The target was dTMP kinase from Pentapetalae.

Target sequence: MISSYLANQSNLDDRAIHLLFSAIRWEKRSLMESKLRSGTTLIVDRYSFSGVAFSSAKGLDMKWCKAPEAGLLAPDVVIYLDISRAAERGGYGGERYEKLEFQKKVAQSYTTLQDSTWKIVDATLPIEIVEEQLRRIVVECVMTCHKGKPFAHLWQN

Starting nanobody, numbered sequentially along the chain: QVQLVESGGGLVQAGDSLRLACAASGITFNIIVMGWFRQAPGKEREYIARIYLGSGRTYYADSVKGRYTISRDNAKNTAYLQMNSLKPEDTANYYCAAIRALYEDDMIALKLYWGQGTQVTVSS

Computed backbone of the complex, before any changes:
């Protein structure tokens, strides 16, 4: 229940929060490996990429943020839901201006983290279209997964 | 935990039609997709078609588009593949596949199940 505890703590240092979330991901690694070896495909929300992007946007050094994540399982596919077109239209109110600046920093961090495993989905499209695109990506991944493929690991160089 | 049994294969003439069925049994709740693959001797397994059991939306490989139709009967946990205008190059072992979604902790686990296959032979 560490994640539940963290959600209720407003005065923790940003570095401490980052490291506690990293610890949670490490605690789940062996379970994830076991399921993957049995042929199961896993969908994981807000994995290491979110942790690094958000901590970096708060001003923490990106190399420092990535270090505790190095060696965790690397996903075969990363689905990035891009909302940049909503921000271009100024759909945010004045009270949301500071959140817009933070979200820009988060988006910049994601761009730095992107690689060939990322699939960019325009999340400003109608929800039915976005859902269909997500379903296609996931089902294709499930149906093309190769048993016996060696696991890849995050940011080990 | 999920068993898939294909039926409806056999020997037919070029130009004929054939309907395959795939019945799912066992723990069938949360099966979200059913589909078909085929494998000709000496070739890799080829994706054919899939259907999303909730929405009924269908997808087809280009090699069979316009000739094959996938459908479902959710009450029977069964998917069907209607194959029309069959050609000798459609000769293959046809495999049913199903994807079941399981919610475990903060993850969604997707498990792929395969049937034993049913042989379709199209003579010229």
């Amino acid at each position: 229940m560490i994640s539940s505890y963290l959600a209720n703590q407003s005065n923790l240092d940003d570095r401490a929060i980052h490291l506690l979330f990293s610890a949670i991901r490490w605690e789940k690694r062996s379970l994830m490996e076991s399921k993957l070896r049995s042929g199961t495909t896993l969908i994981v929300d807000r994995y290491s990429f979110s942790g690094v992007a958000f901590s970096s946007a708060k001003g923490l050094d990106m190399k420092w943020c990535k270090a505790p994540e190095a060696g965790l399982l690397a996903p075969d596919v990363v689905i990035y839901l891009d909302i940049s077109r909503a921000a271009e239209r100024g759909g945010y109110g004045g009270e949301r201006y500071e959140k817009l600046e933070f979200q820009k920093k988060v988006a910049q961090s994601y761009t730095t983290l992107q690689d060939s495993t990322w699939k960019i989905v325009d999340a400003t499209l109608p929800i039915e279209i976005v859902e269909e695109q997500l379903r296609r990506i996931v089902v294709e991944c499930v149906m093309t997964c190769h048993k016996g493929k060696p696991f890849a690991h995050l940011w080990q160089n | 935990q999920v068993q898939l049994v294909e039926s409806g294969g056999g020997l037919v003439q070029a130009g004929d039609s054939l309907r395959l069925a795939c019945a799912a049994s066992g723990i069938t709740f949360n099966i979200i997709v059913m589909g078909w693959f085929r494998q000709a001797p000496g070739k890799e397994r080829e994706y054919i078609a899939r259907i999303y059991l909730g929405s009924g939306r269908t997808y087809y490989a280009d090699s069979v588009k316009g000739r094959y139709t996938i459908s479902r009967d959710n009450a029977k946990n069964t998917a069907y593949l209607q194959m029309n205008s069959l050609k000798p190059e459609d000769t293959a072992n046809y495999y049913c596949a199903a994807i079941r979604a399981l919610y475990e902790d903060d993850m969604i686990a997707l498990k792929l199940y395969w049937g034993q296959g049913t042989q379709v032979t199209v003579s010229s």

All structures and outcomes described here were computed, and none was measured experimentally.

The first candidate changed the binder's Ile108 to Val and Leu110 to Tyr, and predicted binding was weaker. Both original CDR3 residues had made backbone hydrogen bonds to a target strand, at Ile43 and Thr41 respectively, with Leu110 resting against target Ile43 and Val142. The candidate could not be placed reliably on the target, so no new contacts were available to explain the loss.

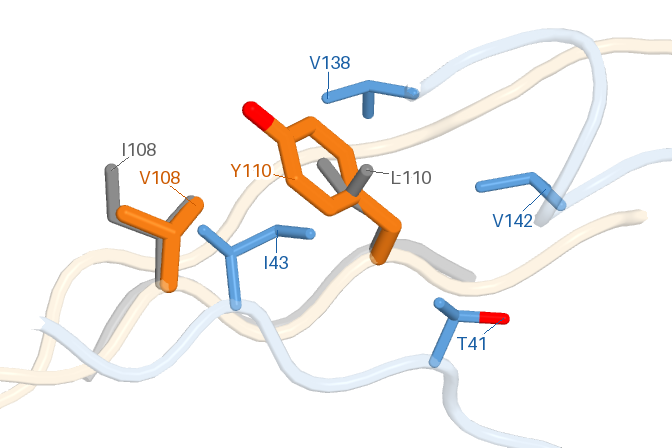
Leu110 to Tyr and Ile108 to Val near target Thr41, Ile43 and Val142, with old side chains gray, new ones orange and target residues blue. Dashes in these pictures mark polar contacts in a single prediction; the description keeps to bonds found in a majority of the models.

Gly54 to Ser in CDR2, with Leu102 to Tyr in CDR3, gave a better predicted binder. Neither position had touched the target consistently. Now Ser54 grazed target Arg135, Tyr102 grazed target Thr40, and the binder's Glu104 gained packing against target Lys35. These small additions did not reveal which substitution mattered, and both were carried into the parent sequence.

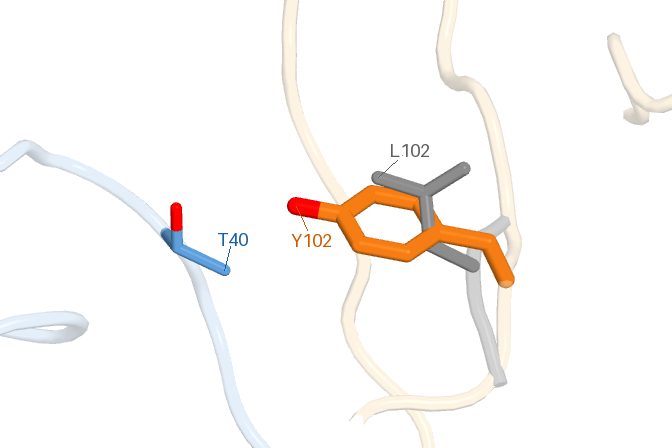
Leu102 to Tyr beside target Thr40.

Changing Glu104 to Asp and Met107 to Ile in CDR3 was predicted to weaken binding greatly. The contacts did not explain this: Asp104 kept the salt bridge to target Lys35, and Ile107 still lay against target Met32, Leu42 and Val44. Elsewhere, binder Tyr47 lost contact with target Met143. Possibly branched isoleucine fitted the hydrophobic patch less well than flexible methionine.

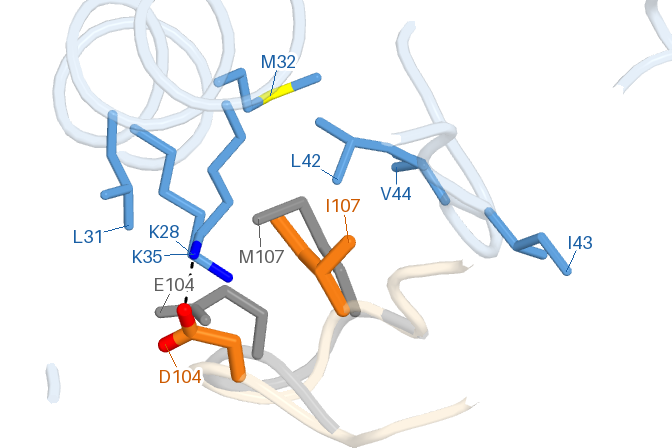
Met107 to Ile and Glu104 to Asp near target Met32, Lys35, Leu42 and Val44.

Glu104 to Ile with Ile108 to Val left predicted binding about the same, and the parent sequence was retained. Ile104 gave up the salt bridge but still packed against target Lys35, while binder Met107 lost contact with target Leu42. Val108 preserved both the backbone hydrogen bond and the packing with target Ile43, suggesting that Tyr110 had been the main problem in the first candidate.

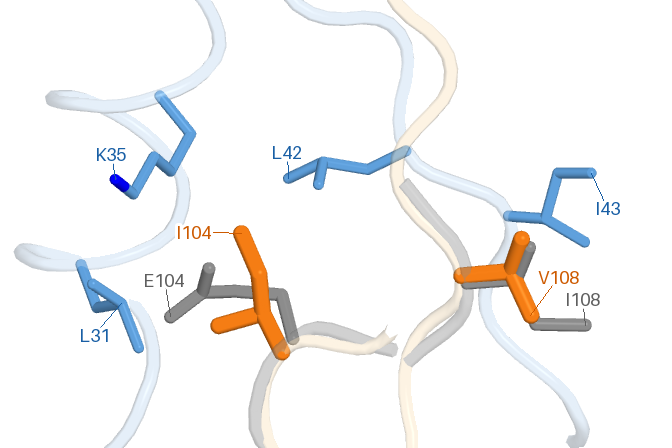
Ile108 to Val and Glu104 to Ile near target Lys35 and Ile43.

The calculation disfavored Arg57 to Lys combined with Glu104 to Tyr. In CDR2, Lys57 still touched target Glu132 but, despite its positive charge, did not reproduce arginine's salt bridge. Tyr104 traded the salt bridge with target Lys35 for a hydrogen bond. Since position 104 had already seemed to tolerate losing its charge, the lysine was the likelier cause.

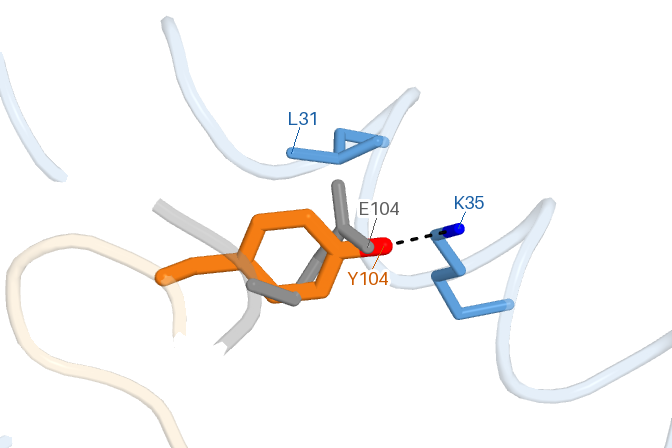
Glu104 to Tyr beside target Leu31 and Lys35.

A candidate carrying Glu104 to Arg and Leu110 to Arg was a far poorer predicted binder. No dependable bound arrangement emerged. Judging from the parent sequence, one arginine would have faced the like charge of target Lys35, and the other would have brought a charge against the nonpolar target residues Ile43 and Val142.

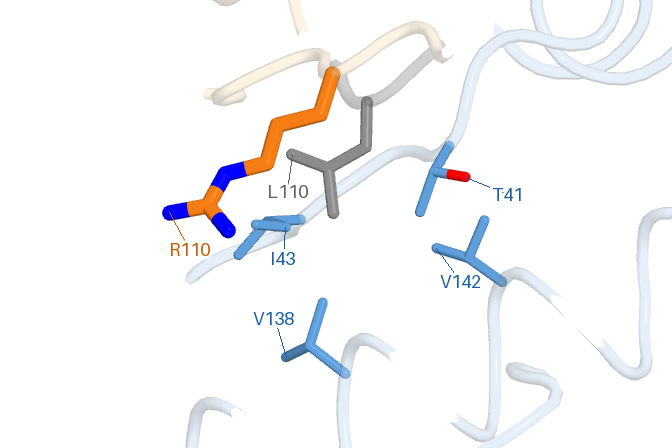
Leu110 to Arg near target Thr41, Ile43, Val138 and Val142.

Tyr59 to Trp in CDR2, together with Ala109 to Leu in CDR3, was expected to hurt binding. Tyr59 had hydrogen-bonded to target Glu132 and leaned on target Arg136, whereas tryptophan, which lacks the hydroxyl, found no lasting contact. Leu109 filled more space against target Lys35, Thr40 and Leu42, but binder Glu104 stopped packing against that lysine and binder Arg50 left target Met143.

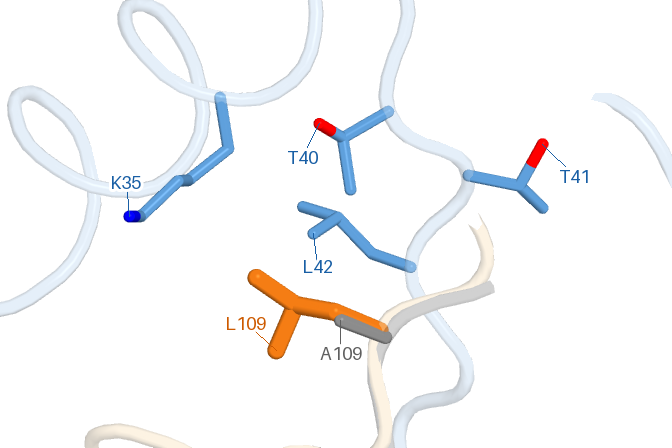
Ala109 to Leu among target Lys35, Thr40 and Leu42.

Predicted binding was weaker with Tyr52 to Leu and Asp106 to Glu. In CDR3, Glu106 kept the salt bridge to target Lys28. In CDR2, however, the tyrosine ring had covered target Arg135 and Val139, and leucine only brushed the arginine. Binder Tyr47 and Arg50 also lost target Met143, and these losses apparently outweighed new CDR3 contacts with target Leu31 and Lys35.

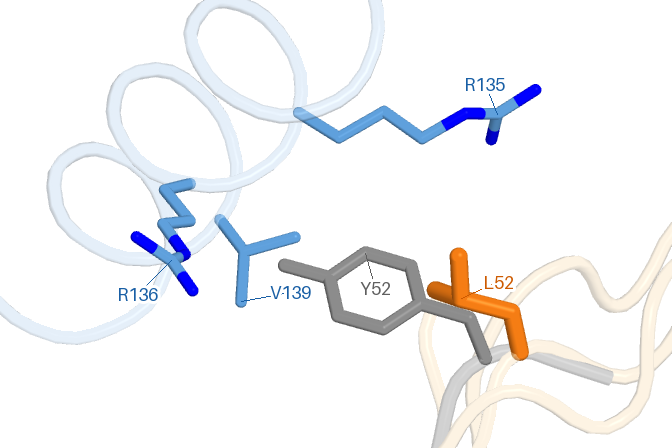
Tyr52 to Leu near target Arg135, Arg136 and Val139.

Pairing Tyr59 to Trp with Asp106 to Asn produced a poorer predicted binder. Trp59 again failed to engage the target, and neutral Asn106 could not keep the salt bridge to target Lys28. Binder Arg50 also lost its packing against target Val139 and Met143. Either substitution could have been responsible.

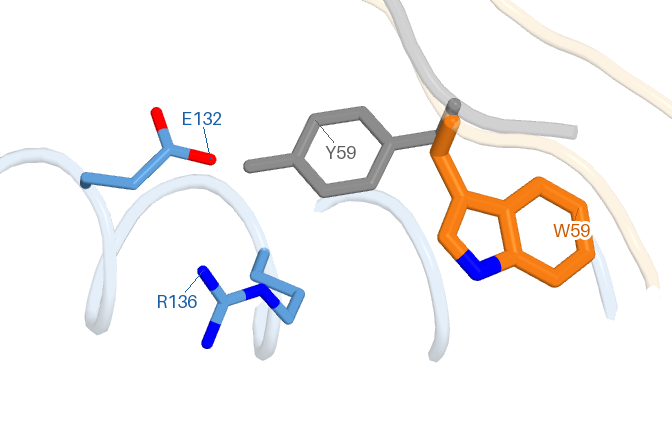
Tyr59 to Trp beside target Glu132 and Arg136.

Asp105 to Glu and Lys111 to Asn, both in CDR3, were predicted to strengthen binding. The old residues had only skimmed the target. The longer Glu105 reached target Leu31, while Asn111 packed against target Thr40 and hydrogen-bonded to it, as suits a compact polar residue. Binder Tyr102 also gained a hydrogen bond to target Lys35, and binder Glu104 met target Leu31. These gains seemed to outweigh packing lost by binder Tyr47 and Met107, and both substitutions joined the parent sequence.

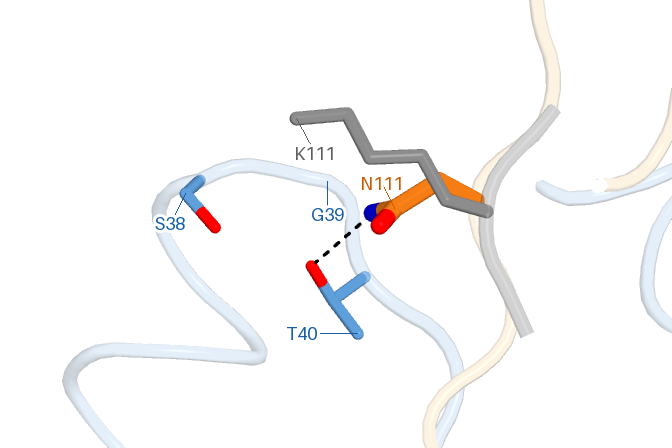
Lys111 to Asn near target Ser38, Gly39 and Thr40.

Arg57 to His with Asp106 to Asn was disfavored by the calculation. The salt bridges to target Glu132 and Lys28 both dwindled to glancing contacts, and binder Tyr59 lost its hydrogen bond to the same glutamate. Asparagine and a largely neutral histidine were probably poor partners for these charged residues.

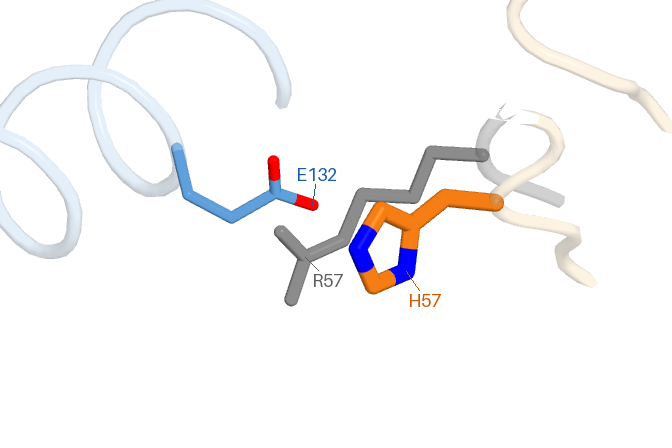
Arg57 to His beside target Glu132.

Changing Tyr52 to Asp and Ile99 to Trp weakened predicted binding. Asp52 formed a salt bridge with target Arg135, but sat near the like charge of target Glu131 and surrendered the ring's packing. In CDR3, Ile99 had rested on target Val142 and Met143, whereas tryptophan, perhaps too bulky, made no consistent contact.

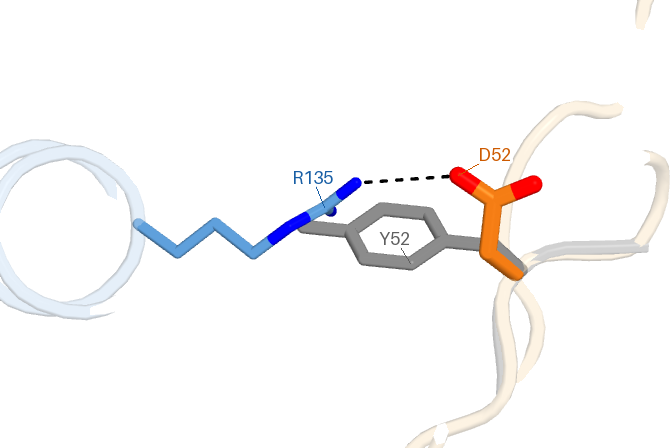
Tyr52 to Asp beside target Arg135, with the old binder overlaid on the new pose.

Tyr59 to Arg with Ile99 to Phe was expected to hurt binding severely. Phe99 retained the packing with target Val142 and Met143 and added target Val139, but binder Arg50 and Tyr52 lost that valine. Arg59 kept none of tyrosine's contacts with target Glu132 and Arg136, possibly because the two arginines repelled each other.

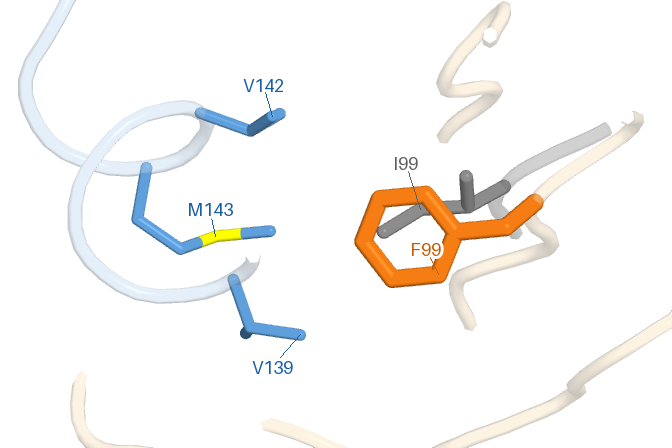
Ile99 to Phe near target Val139, Val142 and Met143.

The candidate with Glu105 to Met and Ala109 to Tyr was a poorer predicted binder. Met105 still touched target Leu31, and Tyr109 packed against target Lys35, Thr40 and Leu42, but binder Glu104 lost its packing and its salt bridge. As with leucine earlier, a large residue at 109 may have crowded Glu104 away from target Lys35.

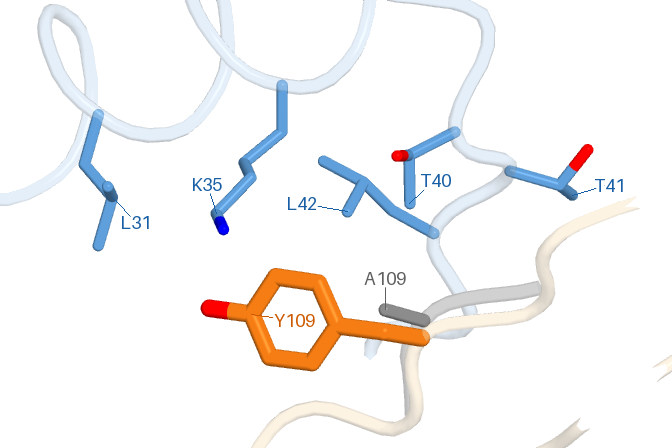
Ala109 to Tyr among target Lys35, Thr40 and Leu42.

Val33 to Ile in CDR1, alongside Glu104 to Asp, was predicted to weaken binding. Position 33 remained marginal, grazing target Val139 but no longer target Met143. The shorter Asp104 kept its salt bridge yet lost packing against target Leu31 and Lys35, and binder Tyr52, Arg57 and Glu105 also shed contacts. Reach may matter at 104, although aspartate was never tried alone.

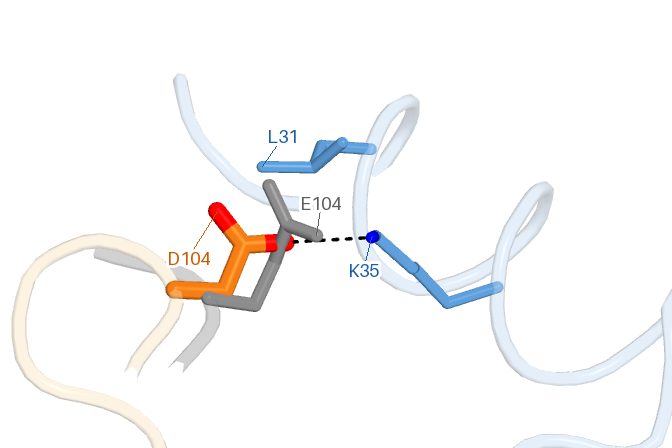
Glu104 to Asp beside target Leu31 and Lys35.

With Ile99 to Met and Leu110 to Ser, predicted binding was much weaker. Met99 stayed on target Val142 and exchanged target Met143 for Val139. Ser110 kept the backbone hydrogen bond to target Thr41 but lost all of leucine's packing with target Thr41, Ile43 and Val142, suggesting that strand pairing needed a hydrophobic side chain to support it.

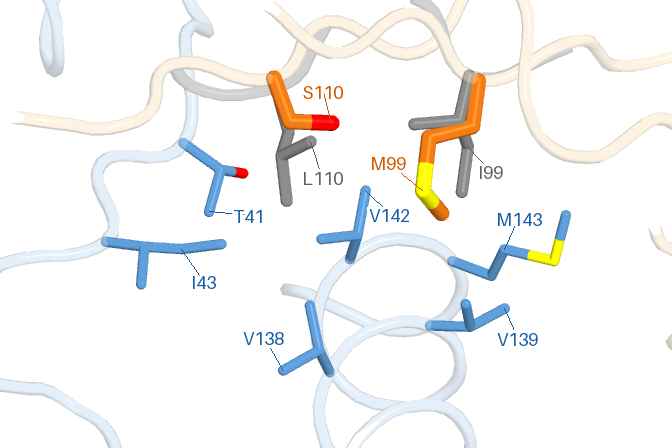
Leu110 to Ser and Ile99 to Met near target Thr41, Ile43, Val139, Val142 and Met143.

The best design carried Gly54 to Ser, Leu102 to Tyr, Asp105 to Glu and Lys111 to Asn. It was a far better predicted binder than the starting nanobody, with moderate confidence in its modelled interface.

Final sequence: QVQLVESGGGLVQAGDSLRLACAASGITFNIIVMGWFRQAPGKEREYIARIYLSSGRTYYADSVKGRYTISRDNAKNTAYLQMNSLKPEDTANYYCAAIRAYYEEDMIALNLYWGQGTQVTVSS

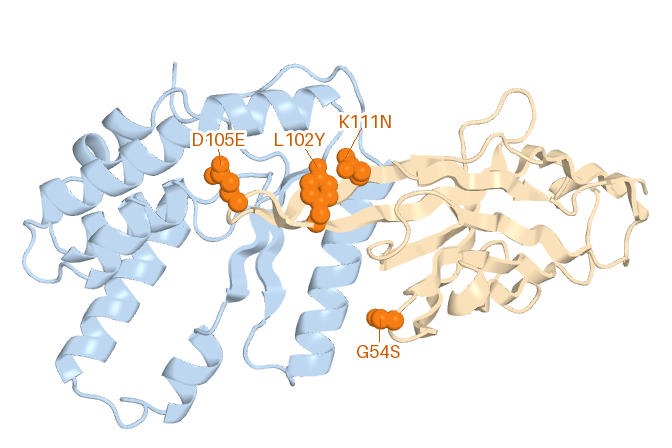
The final complex, with the target pale blue, the binder pale orange and substituted side chains as orange spheres.

Because substitutions came in pairs, preferences at single positions remained inferences. The predictions favored a CDR3 that paired with the target strand through residues 108 and 110, with Ile or Val at 108 and Leu at 110. They favored hydrophobic cover from binder Met107 over target Met32 and Val44, and from binder Ile99 and framework Phe37 around target Val142 and Met143. In CDR2, they favored Tyr52 and Tyr59 along the target helix and Arg57 opposite target Glu132.

The predictions also favored an acid at binder position 106 for target Lys28, and a side chain at 104 that packed against target Lys35, where negative charge seemed dispensable. Gains came from pairs of lightly engaged positions, Ser54 with Tyr102 and Glu105 with Asn111. The calculations argued against large residues at 109, aromatics at 99, Asp or Arg at 104, polar replacements for Leu110, and giving up Arg57, Tyr52 or Tyr59.